# Designing a minibinder for a Methanocella DUF2551 protein

The target is a DUF2551 domain-containing protein from the archaeon Methanocella, possibly just one domain of it. Its site spans an N-terminal helix, a second helical stretch, and neighbouring strands and loops. The binder has 65 residues, with two helices facing the site.

Target sequence: MDFVVNEITKRLYEYLATDVHGIRRVVLQAFVKMKSLTADTLHRMLRERGFCITLKQVTAMLGVIHSKLGILHAHKNSYDSRYEYSLKEKYEGIVRKALASI

Starting binder: MEEEIEEWLIELREEFEEFFSQFDNFLYQMAFDGGFSDEIIEKLFQLVGKFREKFDELMEELEEL

A model of the two together, with the target as the first chain:
Amino acid sequence: MDFVVNEITKRLYEYLATDVHGIRRVVLQAFVKMKSLTADTLHRMLRERGFCITLKQVTAMLGVIHSKLGILHAHKNSYDSRYEYSLKEKYEGIVRKALASI
Amino acid sequence: MEEEIEEWLIELREEFEEFFSQFDNFLYQMAFDGGFSDEIIEKLFQLVGKFREKFDELMEELEEL
């Protein structure tokens, strides 16, 4: 019985279904392609693609993905470092499948 | 049999999913209000994220019973 997998799949599709500006799709695609991201790195990537978004908004977005979807690991390498986020390997396939279905 | 446990687990998960949604919305509003620093918002989201991780681990263990 895969309650957690089914719930994560449901939340992921709902998260992408409300993606009016395409930013959520770009963020998840970045996680599929990158081993880890910080808020600063993701913010730079999003700004380069023309999204008008602040670092605080990116930080909140990463927090929501981490807490709401439950698909990320978050880790600090040192006391002063920012959190590094990476996609949990067991959910990578589900994320790829969801991105392909858009 | 296991039907009663499955229903209870579904209801429990639905309540916690609502909690996670409400908490995330609150923290998102705090981020936009500008009342907290980016570092504080990140730490608060990390707390909720750690709770989510533990909750999902527990649910996986219960599903294997």

All structures and binding effects here are computed, and none is measured. Each trial mutates the working design, the best so far, and is compared with it.

## Binder helix 2 and its surroundings

Trial 1. What does Q46V do?

Prediction: The variant is a far better predicted binder and becomes the working design. The starting binder has no reliable pose, whereas V46, on helix 2, nestles against target A74, Y83 and Y85. A compact nonpolar side chain probably suits this patch better than a long polar one.

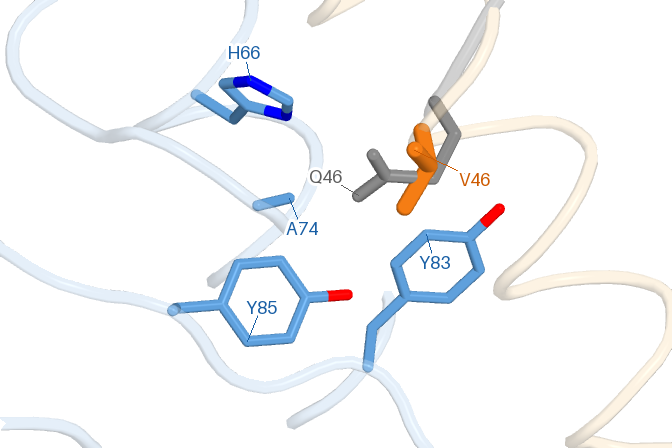
Q46V beside target H66, A74, Y83 and Y85, with the old side chain gray, the new one orange and target residues blue. Dashes in these pictures mark polar contacts in a single prediction; some don't hold up in repeat predictions, and the text doesn't count them.

Trial 2. How does F32L fare with E42R?

Prediction: Predicted affinity is far lower, so both are dropped. Binder F32 lies against target K56 and Q57, while E42 touches target T59 and Y83 and hydrogen-bonds to Y85. With the ring removed and the charge reversed, no convincing pose remains.

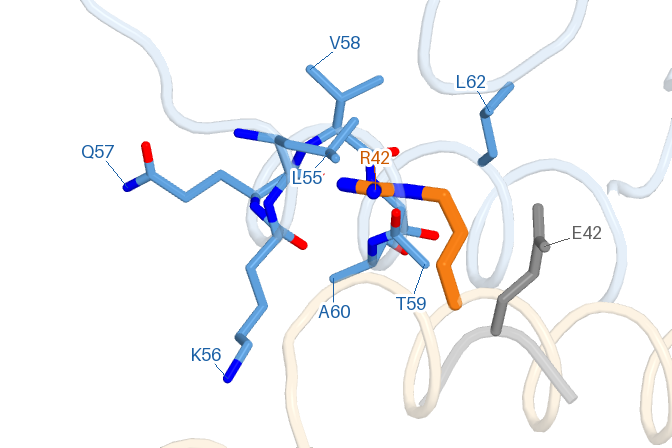
E42R overlaid on the earlier pose, near target K56, Q57 and T59.

Trial 3. What follows from E39S, E53M, E60M and E63L?

Prediction: The set is predicted to weaken binding greatly and is discarded. Binder position 39 makes no lasting contact either way. The other glutamates lose their hydrogen bonds: E53 to target H66 and H73, E60 to Y91, and E63 to the target backbone at F3 and V4. E60's salt bridge with target K90 also goes. Nonpolar replacements apparently cannot compensate.

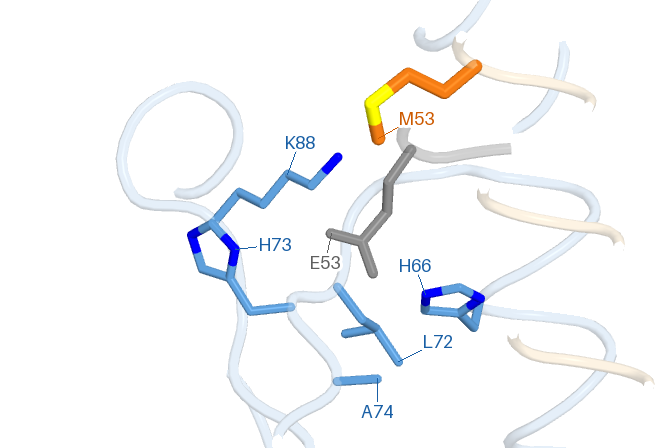
E53M near target H66, H73 and K88.

Trial 4. What about D38E with F45I?

Prediction: This is a much poorer predicted binder, and neither mutation stays. Binder D38 hydrogen-bonds to target T59, and F45 covers target A60 and G63, whose small size leaves room for a ring. Lengthening the acid and removing the ring together leave the pose uncertain.

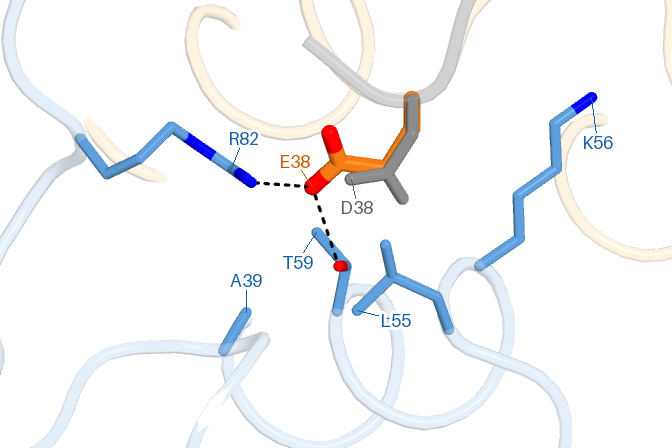
D38E near target L55, K56 and T59.

Trial 5. How do E42R and E63D combine?

Prediction: Predicted affinity falls steeply, and the pair is rejected. Binder E42's hydrogen bond to target Y85 and E63's to the N-terminal backbone give way to an unresolved pose. E42R is shared with trial 2, making it the suspect, though it is never tested alone.

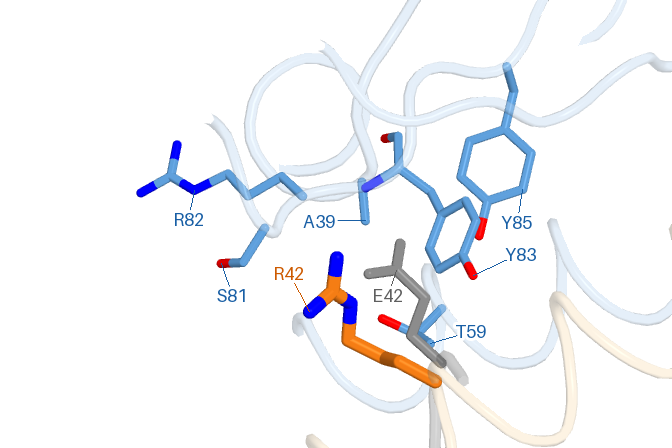
E42R overlaid on the earlier pose, near target T59, Y83 and Y85.

## Binder helix 1 and the target's helices

Trial 6. What do I10K, A31L, F32M and E63D do?

Prediction: Together they are predicted to strengthen binding, and all enter the working design. Binder A31 touches only target K56, but L31 also reaches T59 and A60, a plausible source of the gain. M32 preserves contact with target K56 and Q57, and position 10 stays off the interface. D63 still touches target F3 but loses the backbone hydrogen bonds; its tolerance here further implicates E42R in trial 5.

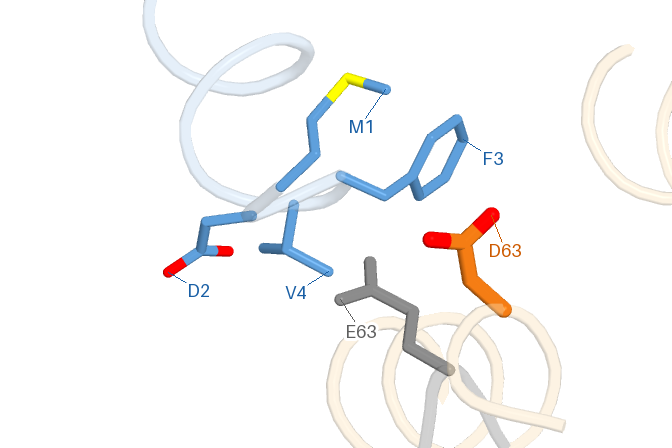
E63D beside target D2, F3 and V4.

Trial 7. What happens with D24W and E60Q?

Prediction: Predicted affinity is much lower, so neither is kept. W24 spreads over target G63, V64 and K68 but gives up D24's hydrogen bond to target S67. Q60 hydrogen-bonds to target D2 instead of V4's backbone. Binder L31 also loses its packing, suggesting that helix 1 shifts.

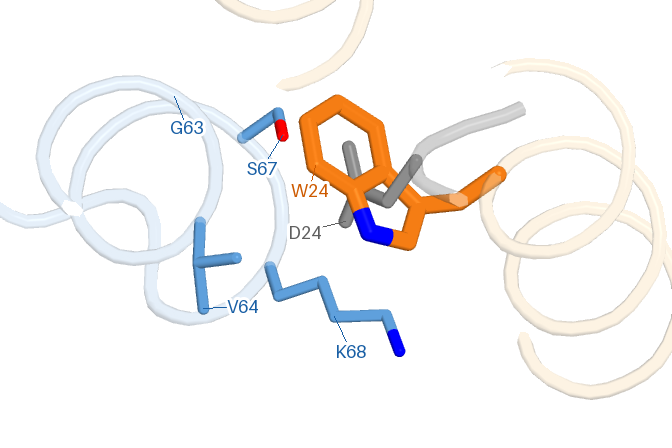
D24W near target G63, V64, S67 and K68.

Trial 8. How do L9M and F20I perform?

Prediction: The result is a better predicted binder and the new working design. M9 reaches target F3, where L9 has no lasting contact, and I20 settles on target S67, which F20 only grazes. Binder R13 gains a salt bridge with target E7, while E17 loses one with target R11. Either mutation may improve the fit.

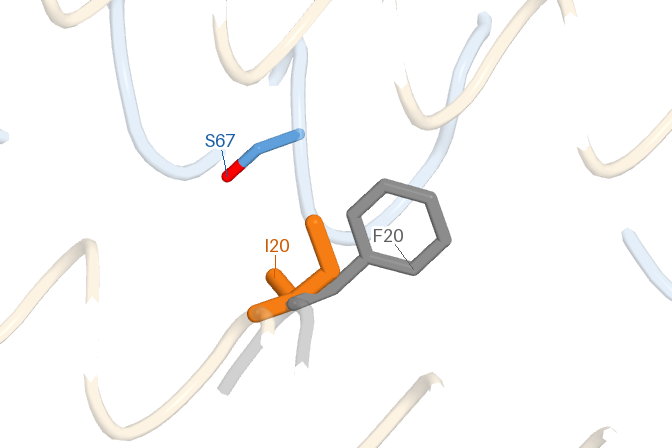
F20I beside target S67.

Trial 9. What comes of E14K, D24N, K43H and D56E?

Prediction: They are predicted to weaken binding sharply and are set aside. Binder position 14 stays clear of the target, N24 retains D24's contacts, and H43 gains a hydrogen bond to target Y83. However, E56 lacks D56's salt bridge with target R11, and binder M9 and R13 disengage from target F3 and E7. A loosened hold on the N-terminal helix may be responsible.

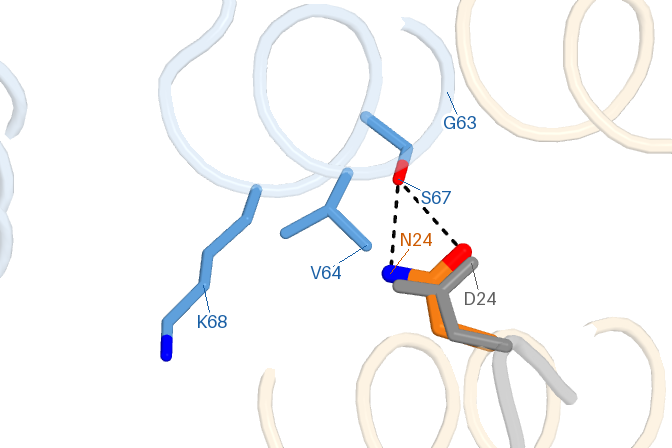
D24N near target V64 and S67.

Trial 10. What does L31F do?

Prediction: Predicted affinity drops greatly, and leucine stays. F31 touches the same target residues, K56, T59 and A60, but loses the backbone hydrogen bond to K56. Binder D38's salt bridge with that lysine also disappears, as does D24's contact with target V64. The ring is probably too bulky here.

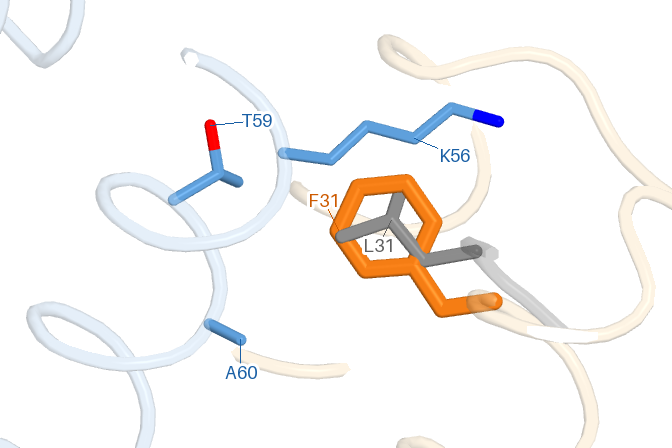
L31F against target K56, T59 and A60.

## Around target residues 56 to 68

Trial 11. What is the effect of F45N with D63T?

Prediction: The variant is a poorer predicted binder and is not adopted. N45 hydrogen-bonds to the backbone of target T59 and still touches G63, but leaves A60. T63 contacts target F3 just as D63 does. Lost nonpolar coverage at binder position 45 is the likelier cause.

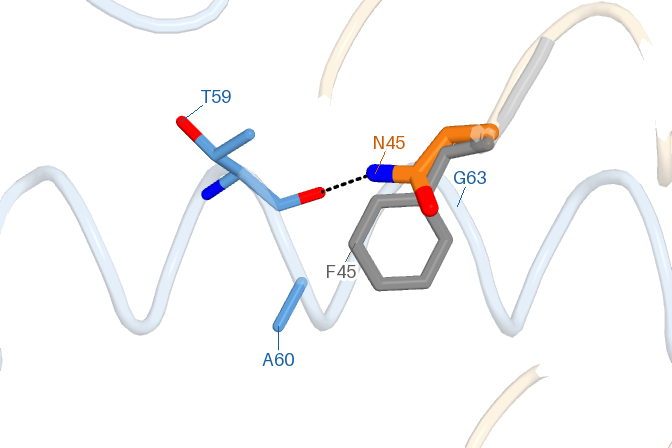
F45N near target T59, A60 and G63.

Trial 12. How do M9I, I20T, L31Y and M32I fare?

Prediction: Predicted affinity is far lower, and all are dropped. The shorter or smaller I9, T20 and I32 lose hold of target F3, S67 and K56/Q57, respectively. Y31 no longer touches target A60, and binder D38 loses its salt bridge with target K56, as it does with the ring in trial 10.

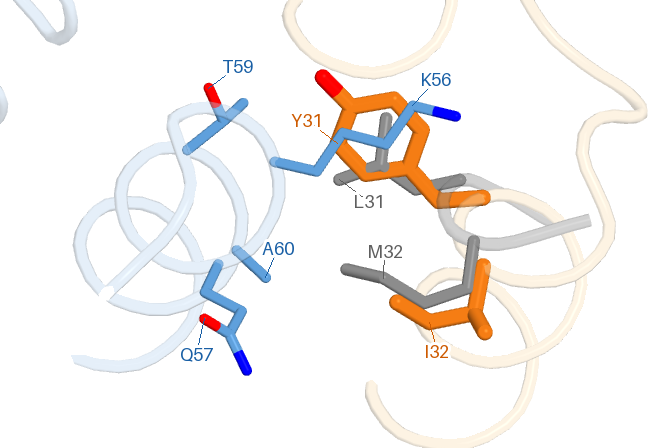
L31Y and M32I near target K56, Q57, T59 and A60.

Trial 13. What about I20T with D24H?

Prediction: This pair is predicted to weaken binding greatly and is left behind. T20 again loses I20's contact with target S67. H24 keeps the hydrogen bond to that serine and adds contact with target K68, but gives up a negative charge near that lysine. Either loss could matter.

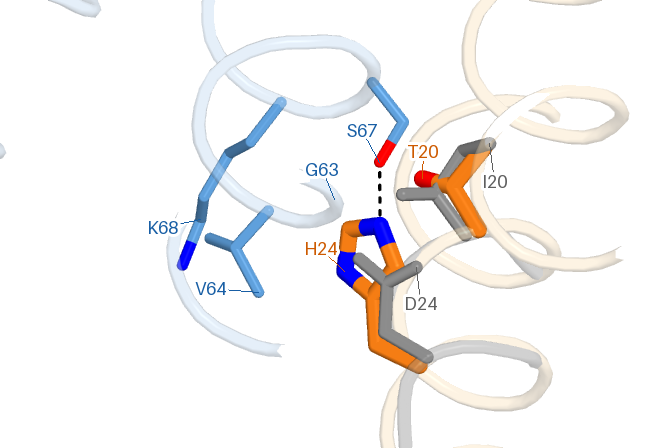
D24H and I20T near target V64, S67 and K68.

Trial 14. What do E42D, R52A, M59I and E60T do?

Prediction: They give a much poorer predicted binder with no dependable pose, so none is retained. In the working design, E42 hydrogen-bonds to target Y85, R52 and E60 to the target backbone at S67 and V4, and M59 touches target F3. Every replacement has less reach, which may undo several anchors at once.

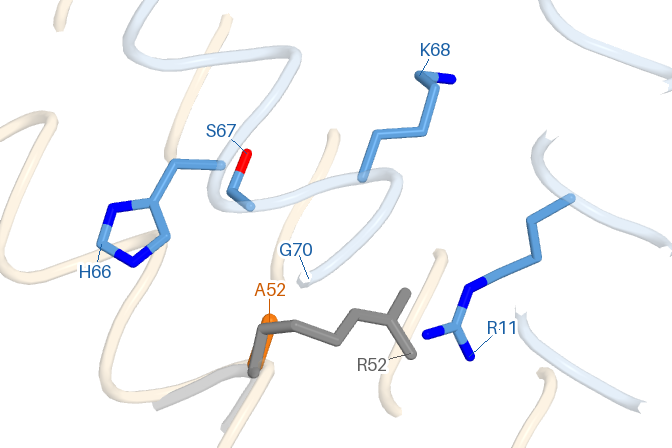
R52A overlaid on the earlier pose, near target R11, S67 and G70.

## Binder helix 2, from the target's strands to its N terminus

Trial 15. How do K43H, F45Y, K50Y and E53D combine?

Prediction: Predicted affinity is essentially unchanged, and the working design stands. H43 hydrogen-bonds to target Y83, which K43 merely brushes. Y45 still covers target A60 and G63, position 50 remains marginal, and D53 keeps E53's hydrogen bond to target H66 and salt bridge with K88. The interface chemistry is largely conserved.

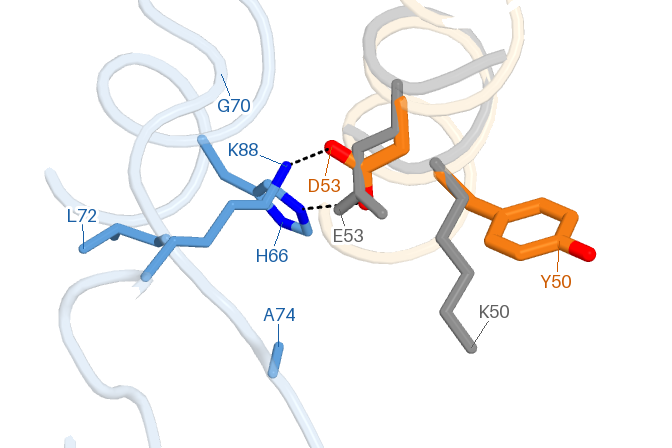
E53D and K50Y near target H66, A74 and K88.

Trial 16. What happens with K43H and V48L?

Prediction: Predicted affinity is higher, and both join the working design. H43 again packs against and hydrogen-bonds to target Y83, while the larger L48 keeps V48's contact with target S67. Binder E17 regains its salt bridge with target R11, and R52 adds a hydrogen bond to target K68's backbone. K43H also appears in trials 9 and 15 without a net gain, so V48L may contribute, but neither is isolated.

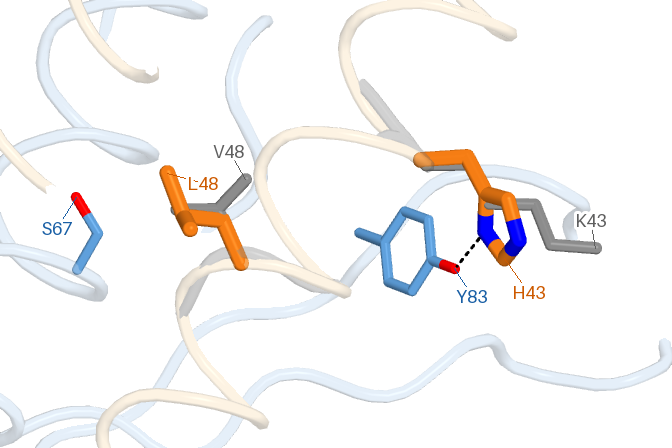
K43H and V48L beside target Y83 and S67.

Trial 17. What follows from R13M, E17K, D56E and E60F?

Prediction: The set is predicted to weaken binding severely and is rejected. M13 loses R13's salt bridge with target E7, and K17 pairs with E7 instead of target R11. E56 still pairs with R11 but leaves target V4. F60 touches target M1 and cannot make E60's hydrogen bonds to the backbone of F3 and V4. The polar network here appears to be thinned.

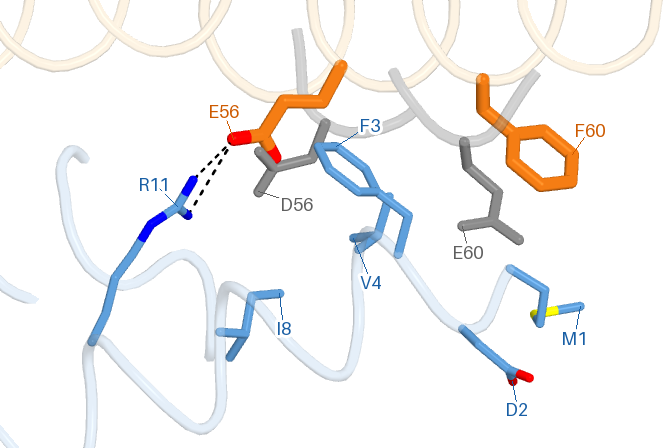
E60F and D56E near target M1, F3, V4 and R11.

## What this target wants from a binder

The best design, from trial 16, is a far better predicted binder than the start and has a confidently modelled interface. It carries L9M, I10K, F20I, A31L, F32M, K43H, Q46V, V48L and E63D.

Final binder: MEEEIEEWMKELREEFEEFISQFDNFLYQMLMDGGFSDEIIEHLFVLLGKFREKFDELMEELDEL

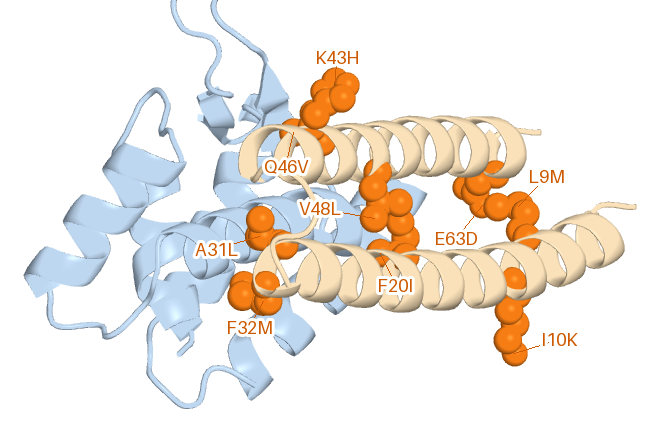
The final complex, with the target pale blue, the binder pale orange and side chains that differ from the start as orange spheres.

The predictions favor well-sized nonpolar side chains on the binder: valine at 46 against target A74, Y83 and Y85, leucine at 31 over T59 and A60, and an aromatic ring at 45 over A60 and G63. Methionines at 9 and 32 reach target F3 and K56, while isoleucine at 20 and leucine at 48 meet S67.

Around these, they favor polar partners: binder D24 for target S67, D38 for K56, E42 for Y85, H43 for Y83, R13 for E7, E17 and D56 for R11, and an acid at 53 for H66 and K88. Binder R52 and E60 hydrogen-bond to the target's backbone.

The predictions argue against rings at binder position 31, threonine at 20, losing the ring at 45, and replacing D24, E42, D56 or E60. Only Q46V and L31F are tested alone, so the other preferences are inferences from combined mutations.